The binder covers a surface of an ArsR-family transcriptional regulator from Bacillus that runs from a group of helices across to a pair of strands and the loop between them. It is a 65-residue minibinder that meets this surface with the first two of its three helices. All structures and binding effects described here are inferred by computation, not observed in experiments.

Target sequence: MQKTILEIEKVSSILKLLGDKTRLAMMRMVYEQEYCVCNFVDIFEMSQPSISQHVRKLKDAGLVKEERRGQWIYYSINNESEYYELIQDVIRHVALPQGADTCDDNCCN

Starting binder sequence: DEEELEIYFFQFKHNLKRKAKRKGLSKEEARELVKKERKEFTEFVGVDADEKREEFEKFAENILQ

Modelled complex:
Amino acid sequence: MQKTILEIEKVSSILKLLGDKTRLAMMRMVYEQEYCVCNFVDIFEMSQPSISQHVRKLKDAGLVKEERRGQWIYYSINNESEYYELIQDVIRHVALPQGADTCDDNCCN
Amino acid sequence: DEEELEIYFFQFKHNLKRKAKRKGLSKEEARELVKKERKEFTEFVGVDADEKREEFEKFAENILQ
Repeated sequence: MQKTILEIEKVSSILKLLGDKTRLAMMRMVYEQEYCVCNFVDIFEMSQPSISQHVRKLKDAGLVKEERRGQWIYYSINNESEYYELIQDVIRHVALPQGADTCDDNCCN
Repeated sequence: DEEELEIYFFQFKHNLKRKAKRKGLSKEEARELVKKERKEFTEFVGVDADEKREEFEKFAENILQ
């Protein structure tokens, strides 16, 4: 059993970020595989700007990685984050959103 | 950053086209959707909707094509 001991203020901040159900579901998804913005738009049925706001918060906290592939941006979990084990402990209790395990390549092509 | 803005705008247009077609929107309904989400887009990028005004208007007219 490995645990990273983190400062209380940092953990509190991460938990506030994950307290939003959309961001929590996003973290659960990117733990399994990478996704682009259109995948999130389809699954959450939200506007692209709203999705981008949520993802930006996760990126700014270092929880996800961003990769540009042409005109598309893909997101994956940052397994080098000092919060990685904390996130694993949280999301193992969260079900994968319906439809998340089937990537629609046509939406990003 | 200007490159980032263009990528977000490309994705914004792409996702709106997909939504309008998936929901079977009329031309007027699609224009209203563009107008609503344009407001959200402008708030997200934090800037000058007037610089992109002509591009938004052209997109709204052609979203179903």

On the binder's first helix, Glu3, Ile7, Phe10, Gln11 and His14 lie along the target's strand region, around Arg68, Gln71, Trp72 and Ile73. Binder Asn15 sits by target Cys38, Val41 and Gln48, while binder Arg18 and Arg22 form salt bridges with target Asp42. Binder Phe12 joins Glu37, Glu40, Phe41 and Phe44 of the second helix in covering the target from Ser47 to Arg56. Each round applies its swaps to the best design so far, initially this one.

Round 1 makes Y8E in the first helix and E55P in the third, and the result is inferior by the score. Binder Tyr8 only grazes the target, as does Glu8, and position 55 has no lasting contact either way. Binder Gln11 slips off target Trp72, and binder Asn15 off target Val41. Proline may disturb the third helix, but its effect cannot be separated from the loss of the tyrosine ring.

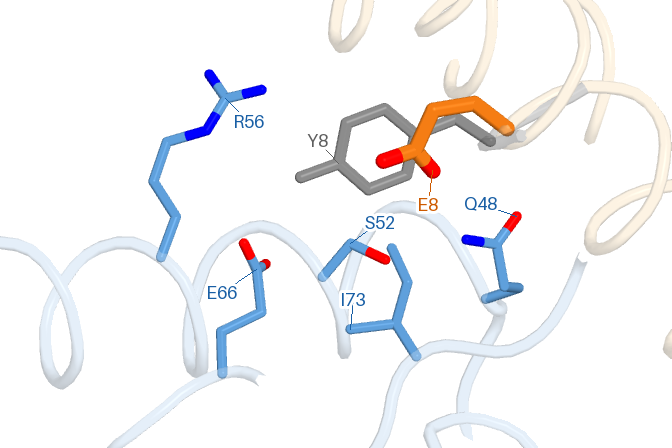
Y8E, with the old side chain in gray, the new one in orange, and target Gln48, Ser52, Arg56, Glu66 and Ile73 in blue. Only one of the repeated predictions is pictured each time, with dashes for its possible hydrogen bonds; the text follows the consensus of the predictions, so the two can differ.

Round 2 pairs F12L with H14M, which together are predicted to impair binding. Binder Leu12 still rests on target Pro49 and also reaches Gln48. Binder Met14 stays against target Trp72 but loses the histidine's hydrogen bond to the backbone of target Cys107. Methionine's side chain cannot donate such a bond, which may be part of the cost.

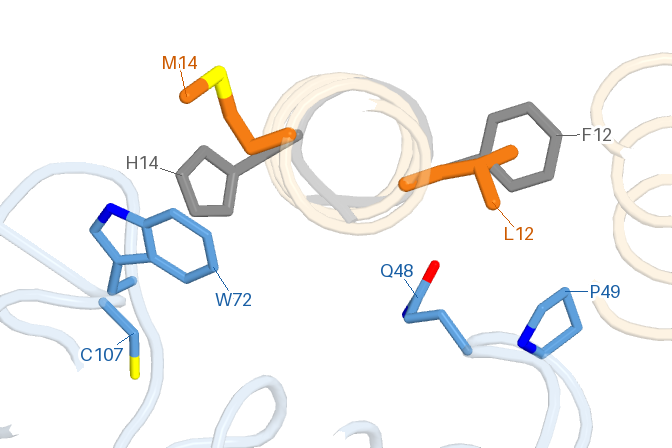
F12L and H14M beside target Gln48, Pro49, Trp72 and Cys107.

In round 3, N15F and F44D give a design that is far inferior by the score. No reliable bound arrangement emerges, so only the old contacts offer clues. A bulky ring may not fit where binder Asn15 meets target Cys38, Val41 and Gln48. A short, charged aspartate probably cannot cover target Ser52, Gln53 and Arg56 as binder Phe44 does.

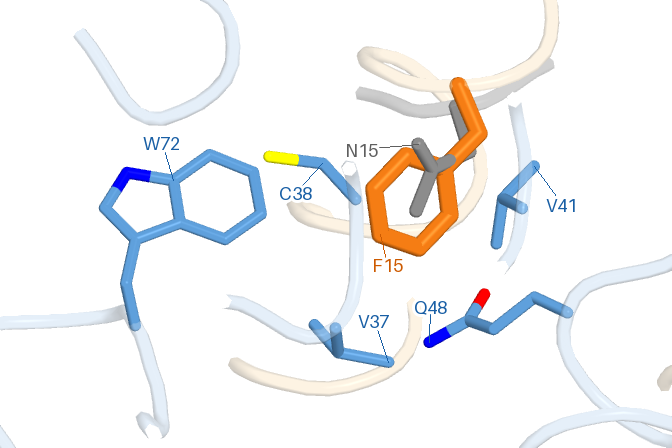
N15F with target Val37, Cys38, Val41, Gln48 and Trp72.

Round 4 tries Q11Y and R18L, and predicted binding is severely impaired. The binder cannot be placed with confidence here either. Leucine at binder position 18 has no charge to sustain the salt bridge with target Asp42, and tyrosine needs more room than binder Gln11 beside target Trp72. Either change could be responsible.

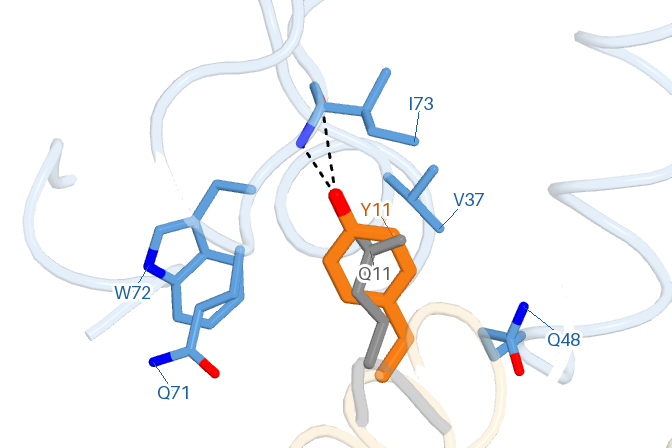
Q11Y with target Val37, Gln48, Gln71, Trp72 and Ile73.

Round 5 changes the second helix with F41Y and F44H, and proves far inferior by the score. The modelled complex is too uncertain to show new contacts. Before the swaps, binder Phe41 lies on target Pro49 and binder Phe44 lies further along the same target helix. Both replacements are aromatic but more polar, suggesting that a ring alone is not enough in at least one of these places.

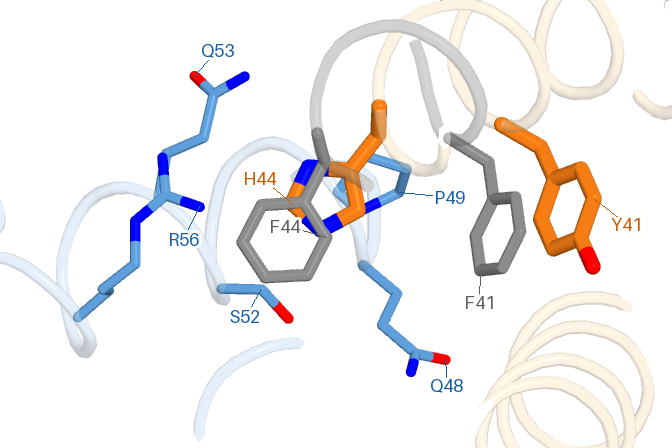
F41Y and F44H near target Gln48, Pro49, Ser52, Gln53 and Arg56.

The swaps of round 6, H14D and F44M, are predicted to impair binding. Binder Asp14 remains on target Trp72 but, like methionine earlier, makes no hydrogen bond to target Cys107. Binder Met44 keeps the backbone hydrogen bond to target Arg56, although its side chain trades packing there for packing on Pro49. A flexible chain may cover this helix less well than a flat ring.

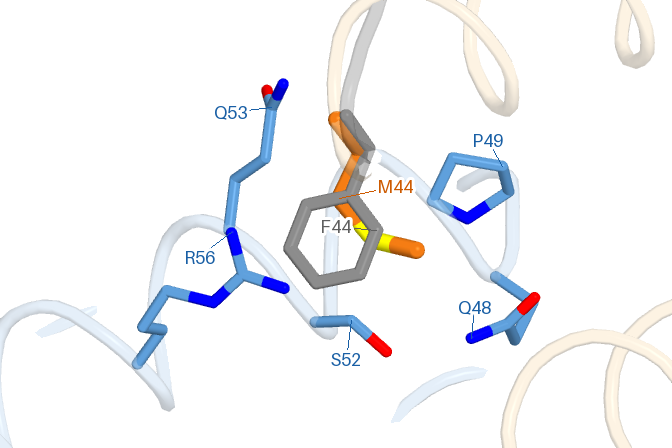
F44M against target Pro49, Ser52, Gln53 and Arg56.

Round 7 combines I7R and F10Y, and comes out inferior by the score. Binder Ile7 touches target Arg68 and Ile73; Arg7 exchanges Ile73 for Gln71 and brings its positive charge close to that of Arg68. Binder Tyr10 keeps the phenylalanine's contacts with target Gln71 and Trp72. Elsewhere, binder Gln11 gains a hydrogen bond to the target Gln71 backbone, and binder Phe41 leaves target Pro49. These mixed changes do not single out either swap.

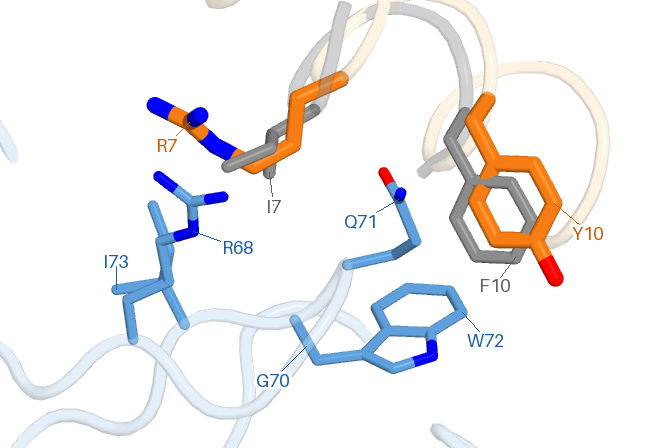
I7R and F10Y beside target Arg68, Gly70, Gln71, Trp72 and Ile73.

Round 8 combines I7R and N15S, and comes out superior by the score. This time binder Arg7 keeps target Ile73, reaches Gln71 and hydrogen-bonds to the Gly70 backbone. The salt bridge to target Arg68 passes from binder Glu3 to Glu4, and binder Gln11 bonds to the target Ile73 backbone. These interactions may offset the like charges of the neighbouring arginines. Binder Ser15 largely gives up the asparagine's packing, though its smaller size might let the helix settle differently. Both swaps are carried forward.

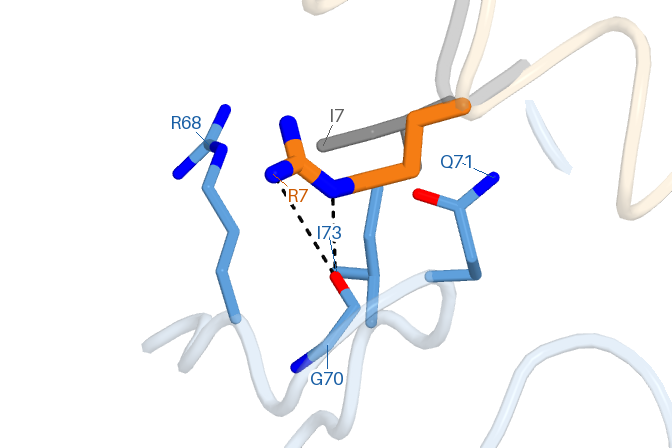
I7R with target Arg68, Gly70, Gln71 and Ile73.

With Q11Y and F44M, round 9 is predicted to impair binding greatly relative to the new best design so far. Binder Tyr11 adds contacts with target Val37, Gln48 and the Gln71 backbone. However, binder Arg7 loses target Gly70 and Gln71, the binder Glu4 salt bridge breaks, and binder Met44 falls short of target Arg56. Tyrosine may gain its contacts by displacing its neighbours, though the methionine could share the blame.

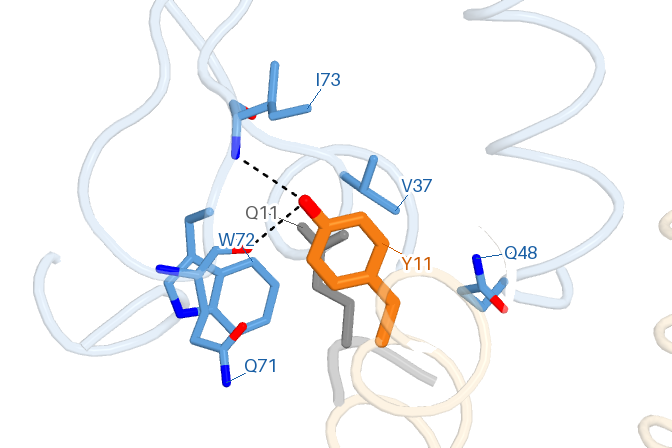
Q11Y among target Val37, Gln48, Gln71, Trp72 and Ile73.

Round 10 applies R7I and Y8E, a pair that is inferior by the score. Restoring binder Ile7 removes the like-charge pairing, but also the contacts with target Gly70 and Gln71. Binder Glu8 hydrogen-bonds to target Gln48, whereas Tyr8 in the best design so far rests on target Ile73. The new bond apparently does not repay what is lost along the target's loop and strand.

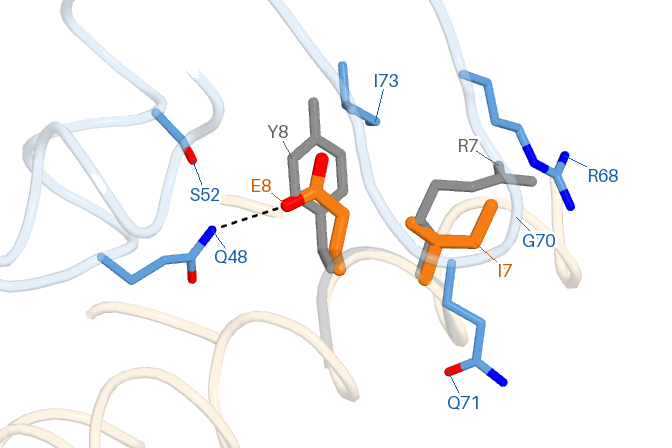
R7I and Y8E near target Gln48, Arg68, Gly70, Gln71 and Ile73.

In round 11, R18K and F44V sharply impair predicted binding. Binder Lys18 preserves the salt bridge to target Asp42 but lacks the arginine's contacts with Cys38 and Cys107. Binder Val44 touches target Pro49 and Gln53 without reaching Ser52 or Arg56, and binder Phe41 comes away from the proline. Charge and hydrophobic character are conserved, so size and shape probably matter at one or both sites.

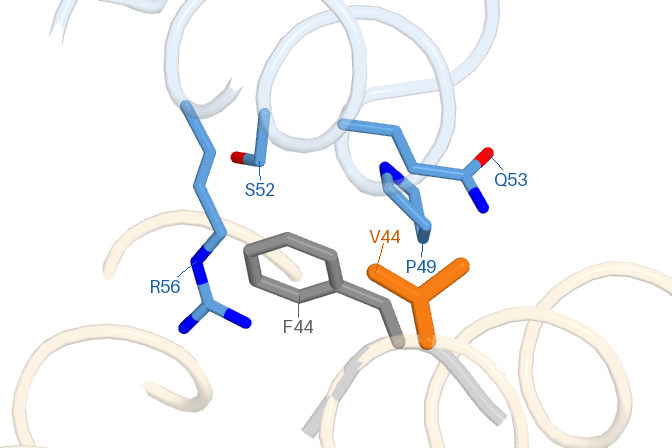
F44V facing target Pro49, Ser52, Gln53 and Arg56.

Round 12 introduces R7W and R22N, and the design is inferior by the score. Binder Trp7 leans only on target Arg68, giving up Gly70, Gln71 and Ile73, and the binder Glu4 salt bridge disappears. Binder Asn22, short and neutral, no longer engages target Asp42. A rigid indole seems less able than arginine to follow the target loop.

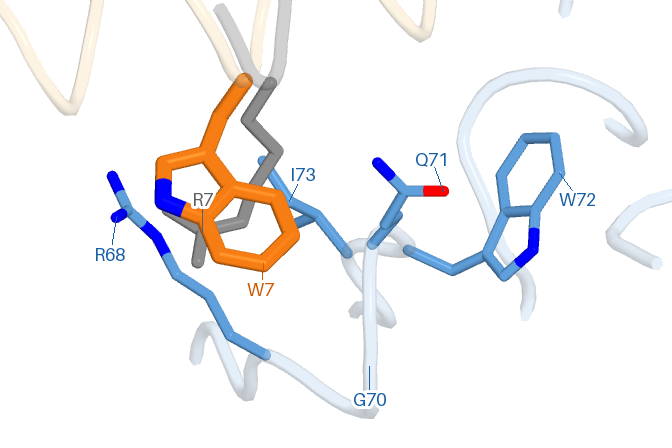
R7W beside target Arg68, Gly70, Gln71, Trp72 and Ile73.

E4Y and E37H, in round 13, are predicted to impair binding severely. The binder has no dependable placement, so the new contacts are unknown. Tyrosine cannot replace the salt bridge from binder Glu4 to target Arg68, and binder position 37 loses its acid next to target Ser47. Removing a negative charge near the closely spaced arginines is one plausible cause.

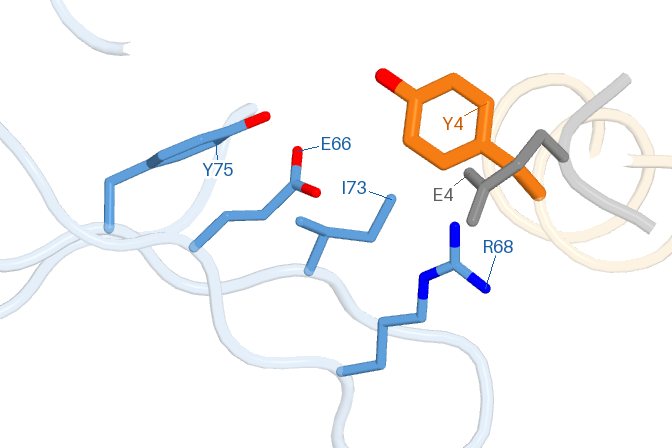
E4Y with target Glu66, Arg68, Ile73 and Tyr75.

Round 14 makes F12L and F41I, and is far inferior by the score. Both binder phenylalanines lie on target Pro49 beforehand. Binder Ile41 keeps that contact, but Leu12 shifts to target Gln48, and binder Glu40 loses its hydrogen bond to target Ser50. The binder Glu4 salt bridge also goes, while binder Lys19 gains a bond to the target Met46 backbone. Aromatic faces stack well on proline, and branched side chains may be poor substitutes.

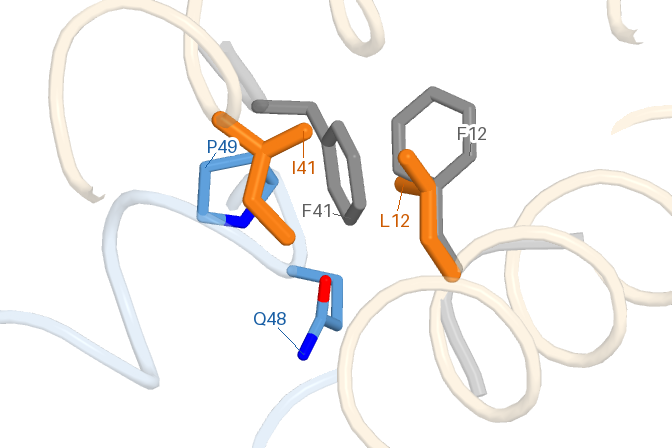
F12L and F41I around target Gln48 and Pro49.

For round 15, R7Q and E37N are predicted to impair binding. Binder Gln7 retains the arginine's contacts and replaces the like-charge pairing with a hydrogen bond to target Arg68, whose salt bridge returns from binder Glu4 to Glu3. Those contacts do not explain the decline. Binder Asn37 only brushes target Ser47, so the cost may lie in losing the longer, charged glutamate.

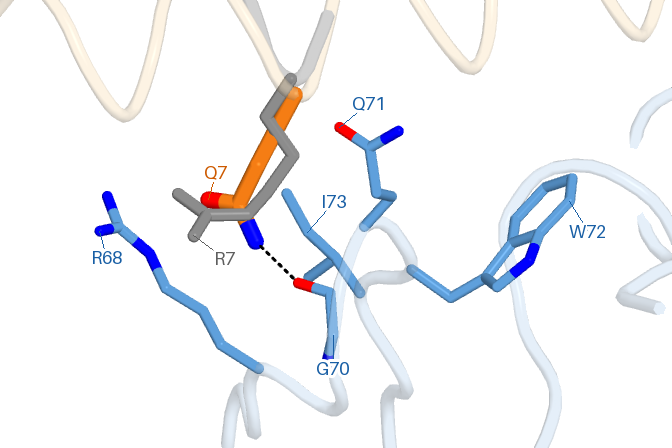
R7Q next to target Arg68, Gly70, Gln71 and Ile73.

Round 16 tries Q11L and R22K, and predicted binding is greatly improved. Binder Leu11 gives up the glutamine's hydrogen bond to the target backbone and nestles among target Val37, Gln48, Trp72 and Ile73, while binder His14 gains contact with target Cys38. Binder Lys22 scarcely reaches target Asp42, so that salt bridge is lost. A compact nonpolar side chain in a mostly hydrophobic pocket is the likelier source of the gain, although neither swap is tested alone. Both are carried forward.

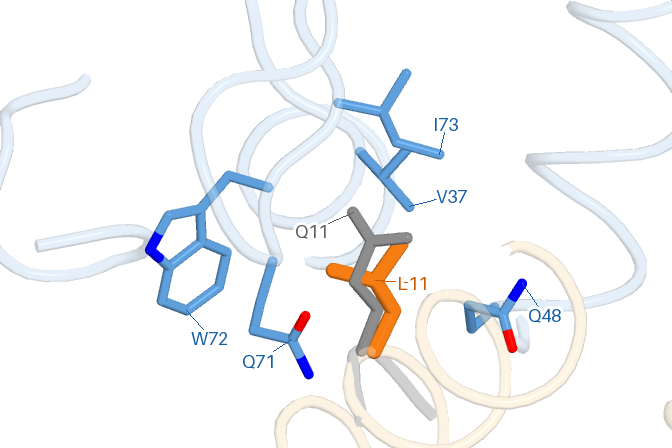
Q11L among target Val37, Gln48, Gln71, Trp72 and Ile73.

Round 17 adds Y8H and S26T to this design, with a result that is inferior by the score. Binder Tyr8 rests on target Ile73, whereas the smaller, more polar His8 merely skims Ile73 and Gln48. Binder position 26 lies in a loop and has no stable contact before or after, so weaker packing at position 8 is the more direct explanation.

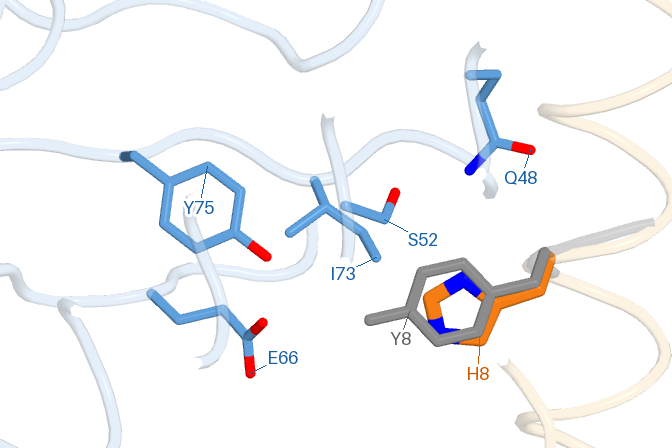
Y8H with target Gln48, Ser52, Glu66, Ile73 and Tyr75.

Round 18 pairs Y8H with K58E, and is predicted to impair binding. Binder His8 again makes only glancing contact, and position 58, on the third helix, stays out of the interface. Binder His14 also loses target Cys38, and binder Phe41 and Phe44 lose target Pro49. A decline alongside different partner swaps points toward Y8H without proving it responsible.

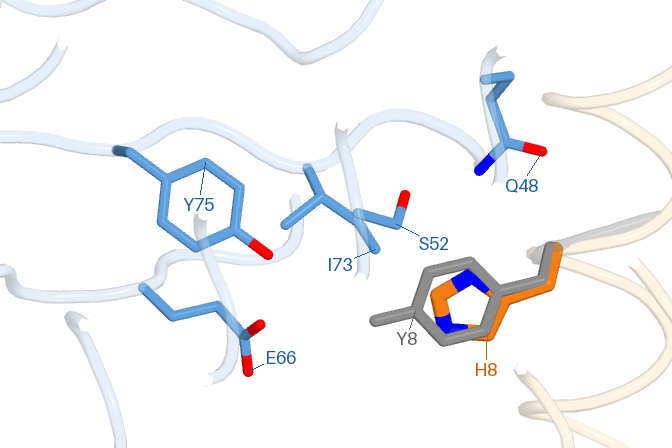
Y8H near target Gln48, Ser52, Glu66, Ile73 and Tyr75.

In round 19, K35R and D48T leave the design about level by the score. Neither binder position, in the second helix and a loop respectively, holds a contact with the target before or after. Binder Glu4 adds some packing against target Arg68 to no evident benefit, and the swaps are not kept.

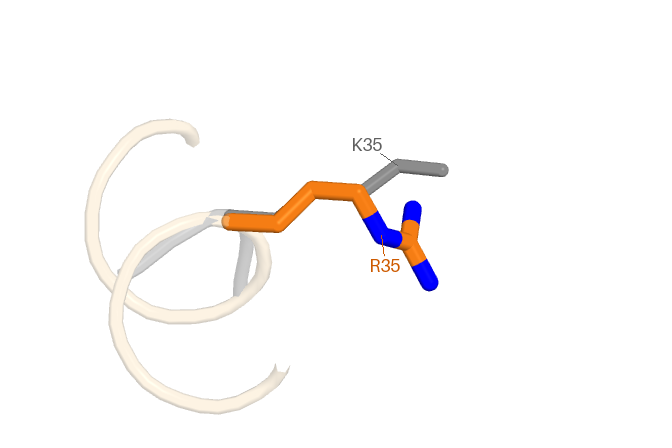
K35R on the binder, with no target residue close enough to be drawn.

The best design overall is the one from round 16, carrying I7R, Q11L, N15S and R22K. It is far superior to the start by the score, and its interface is predicted with confidence.

Final binder sequence: DEEELERYFFLFKHSLKRKAKKKGLSKEEARELVKKERKEFTEFVGVDADEKREEFEKFAENILQ

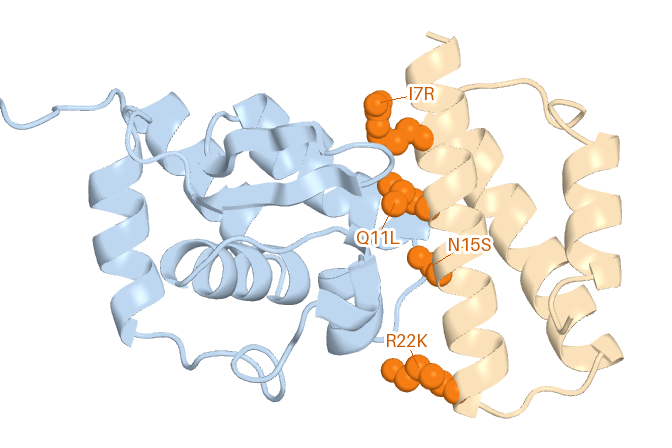
The whole final complex, with the target in pale blue, the binder in pale orange and the side chains that differ from the start as orange spheres.

Because the swaps come in pairs, preferences at single positions remain inferences. On the binder's first helix, the predictions favor leucine at 11 for the pocket formed by target Val37, Gln48, Trp72 and Ile73. Around it they favor Tyr8 on target Ile73, Phe10 on target Gln71 and Trp72, and His14 bonding to the target Cys107 backbone. A long hydrogen-bond donor, binder Arg7, suits the target loop when accompanied by the small Ser15. Binder Glu4 and Arg18 supply opposite charges for target Arg68 and Asp42, while the salt bridge from binder position 22 appears dispensable.

Over target Pro49 and its helix, the predictions favor phenylalanines at binder positions 12, 41 and 44, with binder Glu37 against target Ser47 and binder Glu40 bonding to target Ser47 and Ser50. They disfavor making those rings smaller or more polar, placing tyrosine at 11 or tryptophan at 7, replacing Tyr8 with glutamate or histidine, and removing the charges at binder positions 4, 18 and 37.